# Nanobody replacements at a helical site on a bacterial HEPN domain protein

A glutamate on a helix, hydrogen-bonded to the backbone of a nanobody loop, marked the site examined on the target, a bacterial HEPN domain-containing protein. All structures were computational predictions, and all outcomes were calculated from their interfaces, not measured.

Target sequence: MTENRKTLIEYRLTQARDSIREADVLNQSGMSRRSVMNRLYYAMFYAVLALLQEKEMGTSKHSGAIALFDREYVKTGVFSKQMSKALHRAFELRQKGDYMEEAEVTSDDVAEIRPATEQFVECAEQLLLGSN

Starting nanobody (VHH): EVQLVESGGGLVQPGGSLRLSCAASGFTLSDNSMSWVRQAPGKGLEWIGRIGKLGFPSYNPSLKSLVTISRDNSKNTLYLQMNSLRAEDTATYYCATGSGGEYNLGYAYWGQGTTVTVSS

Residues are numbered sequentially along each chain, not by an antibody convention. Initially the binder relied on CDR2, whose backbone from Lys53 to Phe56 hydrogen-bonded to target Glu112, and at Leu54 and Gly55 also to target Gln82. Binder Leu54 lay against target Lys85, Ala86 and Glu112, while Phe56 covered target Gln82, Glu112, Pro115, Ala116 and Gln119. Binder Arg50 formed a salt bridge with target Asp108.

Every replacement was made in the parent, meaning the best binder design up to that point.

## 1. Ser33Phe

After Ser33Phe, the binder was predicted to bind more tightly. The CDR1 serine had only grazed target Asp108, whereas phenylalanine rested against Asp108, Ala111 and Glu112, probably covering the alanine methyl and the nonpolar stems of the acids. Binder Phe56 also reached target Met83. The gain came despite losing the Arg50 salt bridge and the backbone hydrogen bonds from Leu54 to target Gln82 and from Gly55 to target Glu112. This candidate became the parent.

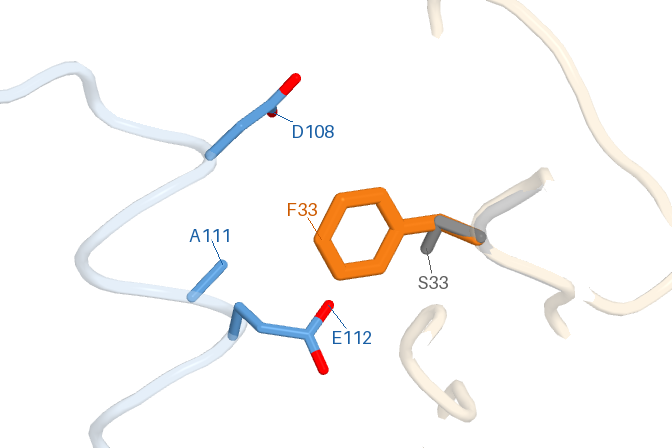
Ser33Phe, with the old binder laid onto the new pose, showing the old side chain in gray, the new in orange and target Asp108, Ala111 and Glu112 in blue. Each close-up shows one of several predicted models, with close polar atoms joined by dashes; the discussion ignores those that don't recur across predictions.

## 2. Arg50Met and Lys53Asn

Carrying Arg50Met and Lys53Asn, the binder formed a much weaker predicted interaction than the parent. In CDR2, Arg50 had brushed target Ala111 and the Lys53 backbone had bonded to target Glu112. The candidate could not be placed reliably. Removing positive charges near an acidic surface may have hurt, but neither replacement was tested alone.

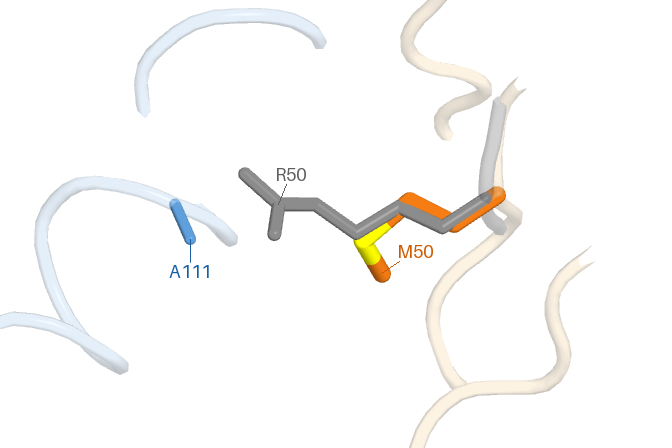
Arg50Met near target Ala111, with the candidate laid onto the parent's pose.

## 3. Gly52Ala

Between Gly52Ala and the parent, the predicted binding advantage went to the candidate. The CDR2 glycine had scarcely reached target Glu112, while alanine sat against it. The added methyl probably filled a small gap and may also have steadied the loop. Ala52 was carried forward.

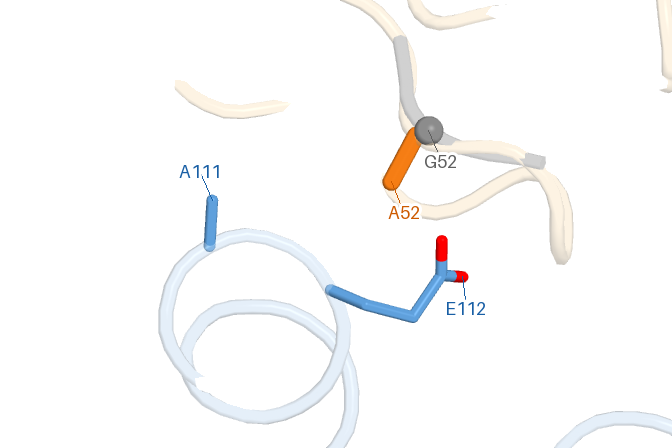
Gly52Ala beside target Ala111 and Glu112.

## 4. Phe33Val

The replacement Phe33Val was made, and the computed outcome for binding was a steep decline. Phenylalanine had spanned target Asp108, Ala111 and Glu112; with valine, no dependable complex emerged. The short, branched side chain presumably could not cover that surface, suggesting that hydrophobicity alone was insufficient.

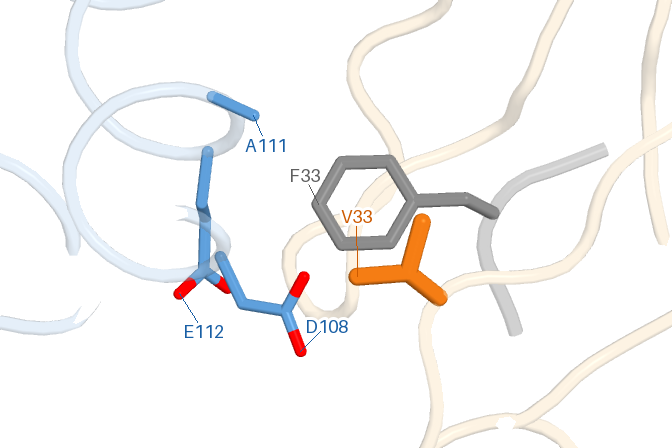
Phe33Val beside target Asp108, Ala111 and Glu112.

## 5. Leu54Asp

The Leu54Asp candidate, set against the parent, was a far weaker predicted binder. Leucine in CDR2 had nestled among target Lys85, Ala86 and Glu112, and the new binding mode was uncertain. Aspartate probably sacrificed nonpolar contact and brought a negative charge close to Glu112, costs that nearby Lys85 seemingly could not offset.

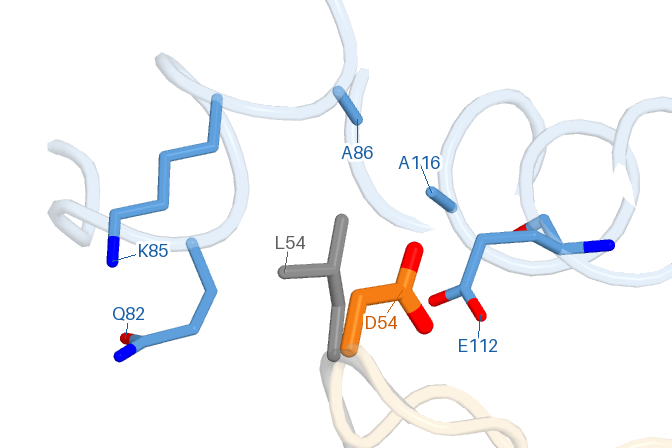
Leu54Asp laid onto the parent's pose, among target Gln82, Lys85, Ala86, Glu112 and Ala116.

## 6. Leu54Tyr

For Leu54Tyr, the modelled binding outlook was strongly negative. No convincing arrangement replaced leucine's fit against target Lys85, Ala86 and Glu112. The rigid ring and its hydroxyl may have been too bulky or polar. Together with the aspartate result, this suggested a preference for a medium-sized aliphatic side chain.

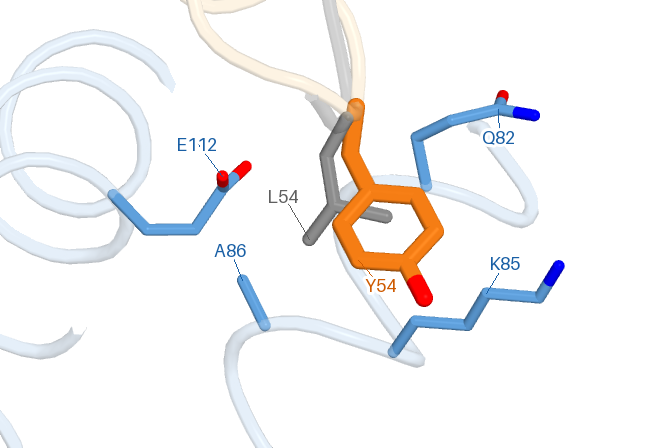
Leu54Tyr laid onto the parent's pose, among target Gln82, Lys85, Ala86 and Glu112.

## 7. Phe33Trp and Phe56Trp

After Phe33Trp and Phe56Trp, the binder was expected to bind much more loosely. Phe33 had covered target Asp108, Ala111 and Glu112, and Phe56 had contacted target Gln82, Met83, Pro115, Ala116 and Gln119. The candidate's position was unresolved. The larger indole rings may have crowded either site or both.

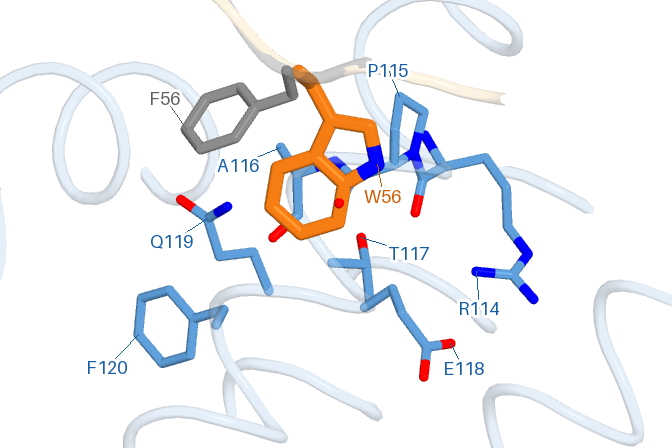
Phe56Trp laid onto the parent's pose, with target residues including Pro115, Ala116 and Gln119.

## 8. Arg50Glu

With Arg50Glu, the modelled interaction was far weaker than the parent's. Arginine had made only glancing contact with target Ala111, too little to explain why the candidate lacked a reliable bound structure. Longer-range repulsion between the new carboxylate and target Asp108 and Glu112 was a plausible cause.

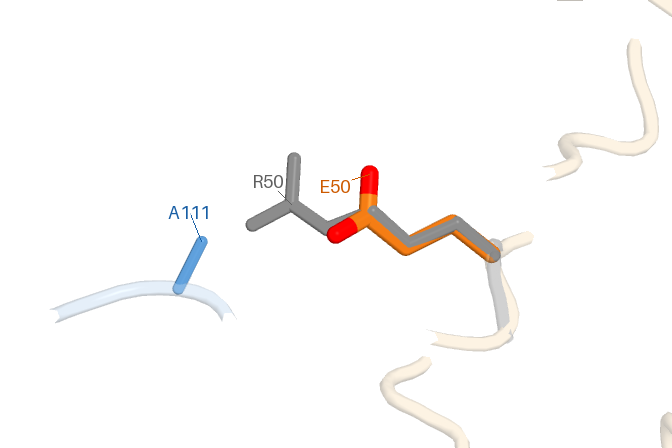
Arg50Glu near target Ala111, with the candidate laid onto the parent's pose.

## 9. Phe56Met and Ser58Asn

When Phe56Met with Ser58Asn was compared with the parent, predicted binding heavily favored the parent. In CDR2, Phe56 had bridged from target Gln82 and Met83 to Pro115, Ala116 and Gln119, while Ser58 had just skimmed target Pro115. No trustworthy complex was obtained. Losing the flat ring seemed the likelier cause, although the asparagine could have contributed.

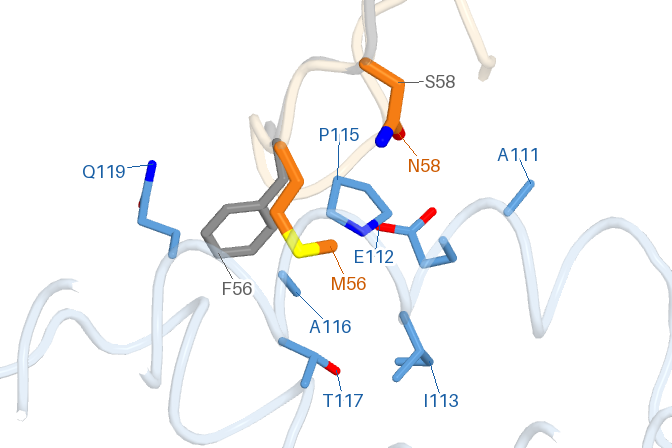
Phe56Met and Ser58Asn laid onto the parent's pose, with target residues including Glu112, Pro115, Ala116 and Gln119.

## 10. Arg50Tyr and Gly106Asn

Arg50Tyr and Gly106Asn were introduced together, and predicted binding improved. Where arginine had hardly met target Ala111, tyrosine lay against it and hydrogen-bonded to its backbone, an arrangement suited to a ring tipped with a hydroxyl. In CDR3, binder Gly100 gained a backbone hydrogen bond to target Asp108, while position 106 had no persistent target contact before or after. The contacts pointed to Tyr50, but its effect was not isolated. Both replacements entered the parent.

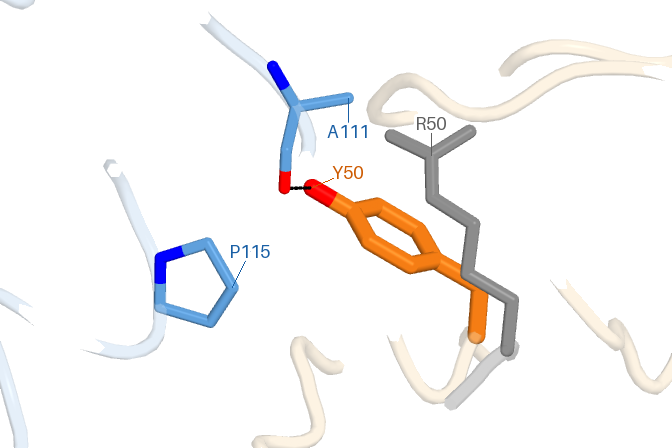
Arg50Tyr beside target Ala111 and Pro115.

## 11. Phe33Ser

The Phe33Ser candidate was a much weaker predicted binder than the parent. Restoring the original serine removed the packing against target Asp108, Ala111 and Glu112, and binder Gly100 lost its hydrogen bond to Asp108. The ring thus appeared both to cover the helix and to support the CDR3 contact.

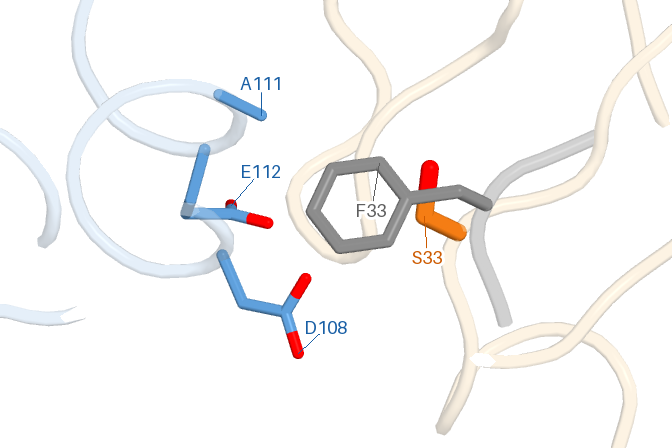
Phe33Ser beside target Asp108, Ala111 and Glu112.

## 12. Ala52Tyr and Gly101Leu

For Ala52Tyr with Gly101Leu, the computed binding outlook was sharply negative. Tyrosine extended alanine's contact with target Glu112 to Ala111 and Asp108, hydrogen-bonding to the latter. CDR3 position 101 merely traded a marginal contact with target Ala111 for one with Ser107. However, target Glu112 lost its packing with binder Phe33 and its bond to the Lys53 backbone, and binder Leu54 left target Lys85. The tyrosine may have displaced its neighbors, though a role for Leu101 could not be excluded.

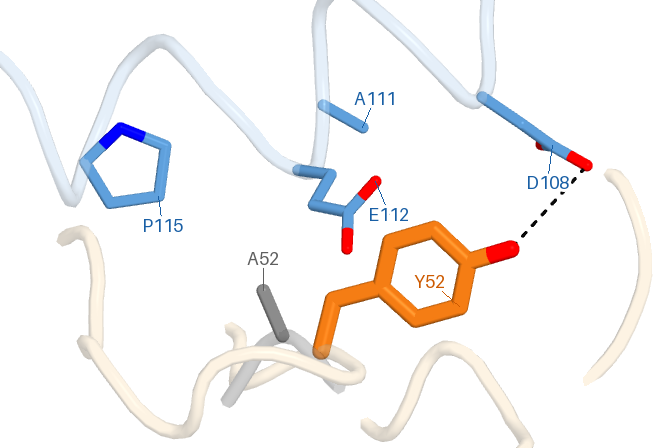
Ala52Tyr beside target Asp108, Ala111, Glu112 and Pro115.

## 13. Pro57Lys and Ser99Arg

After Pro57Lys and Ser99Arg, the binder was predicted to bind more loosely. CDR2 position 57 still only brushed target Pro115, and CDR3 position 99 remained at the fringe of target Asp108, forming no salt bridge. The contacts did not explain the decline.

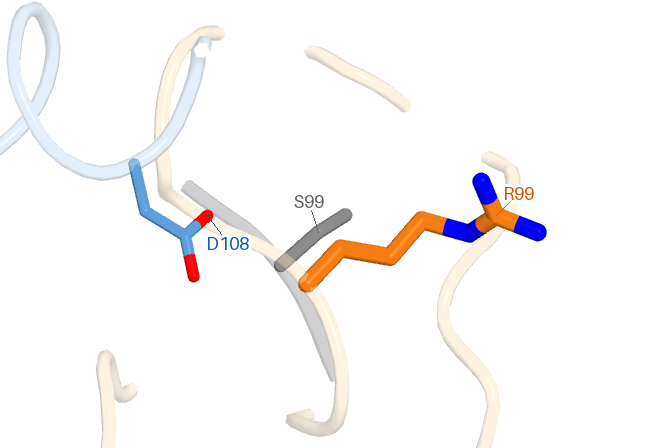
Ser99Arg near target Asp108.

## 14. Phe33Arg and Tyr50Val

Bearing Phe33Arg and Tyr50Val, the binder made a far weaker computed interaction than the parent. Arg33 retained the packing against target Asp108, Ala111 and Glu112 and formed salt bridges with both acids. Binder Lys53 also gained a salt bridge to Asp108 and contact with Glu112. Yet Val50 lost the tyrosine's hold on target Ala111, and binder Leu54 lost its packing against target Lys85 and Ala86 and its backbone bond to Glu112. Charge pairing, which carries a desolvation cost, apparently did not repay these losses. The share due to each replacement was unknown.

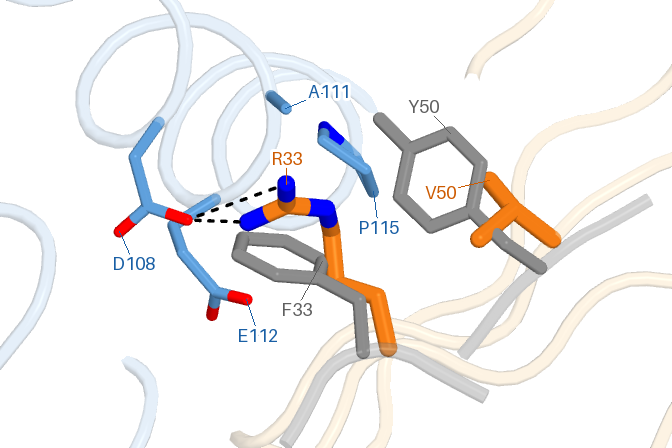
Phe33Arg and Tyr50Val beside target Asp108, Ala111, Glu112 and Pro115.

## 15. Phe33His

Between Phe33His and the parent, a large predicted binding advantage lay with the parent. Histidine still contacted target Asp108, Ala111 and Glu112 and added hydrogen bonds to the Asp108 side chain and backbone. Binder Lys53 gained a salt bridge to Asp108 and binder Tyr103 reached target Gln28, but the Gly100 backbone bond to target Asp108 disappeared. These contacts did not readily explain so large a decline; the smaller, polar ring may have buried the surface less favorably.

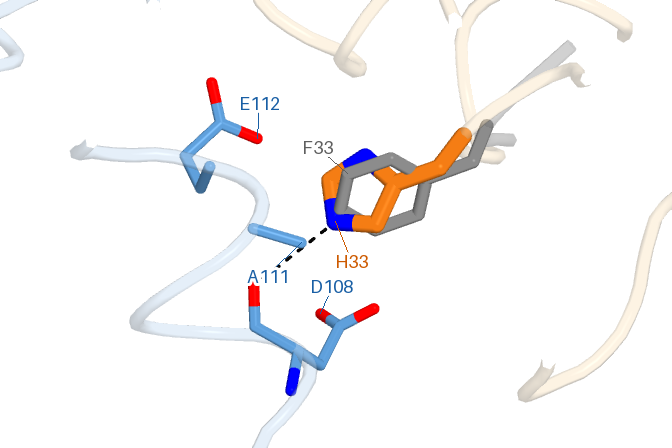
Phe33His beside target Asp108, Ala111 and Glu112.

## Final design and target preferences

Candidate 10 was the best overall, combining Ser33Phe, Arg50Tyr, Gly52Ala and Gly106Asn. Its interface was modelled with confidence, and its predicted binding far exceeded that of the starting nanobody.

Final sequence: EVQLVESGGGLVQPGGSLRLSCAASGFTLSDNFMSWVRQAPGKGLEWIGYIAKLGFPSYNPSLKSLVTISRDNSKNTLYLQMNSLRAEDTATYYCATGSGGEYNLNYAYWGQGTTVTVSS

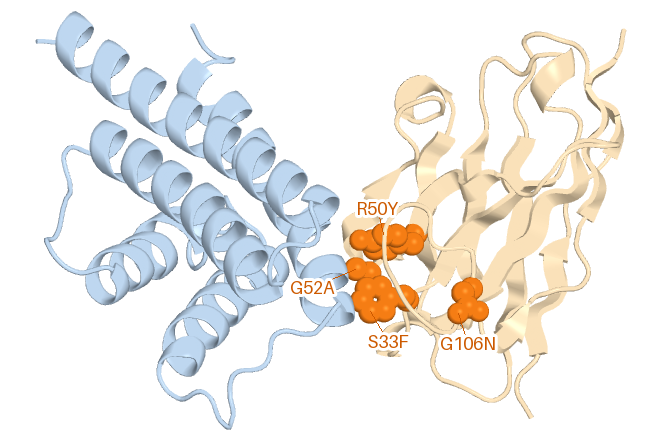
The final complex, with the target in pale blue, the binder in pale orange and side chains differing from the start as orange spheres.

The predictions favored close nonpolar packing and backbone hydrogen bonds over added charge pairs, despite the site's acidic residues. On the binder, they preferred phenylalanine at 33 over target Asp108, Ala111 and Glu112; leucine at 54 against target Lys85 and Ala86; and phenylalanine at 56 between the target segments bearing Met83 and Pro115. Alanine suited position 52, and tyrosine at 50 engaged target Ala111, although the evidence for Tyr50 and Phe56 came from paired replacements. The binder backbone held target Glu112 through Lys53 and Leu54, and target Asp108 through Gly100.

The predictions disfavored small or polar side chains at binder position 33, acids at 50 or 54, and tyrosine at 54. Less directly, they argued against extra bulk at 33, 52 or 56, and against new polar contacts gained at the expense of existing packing.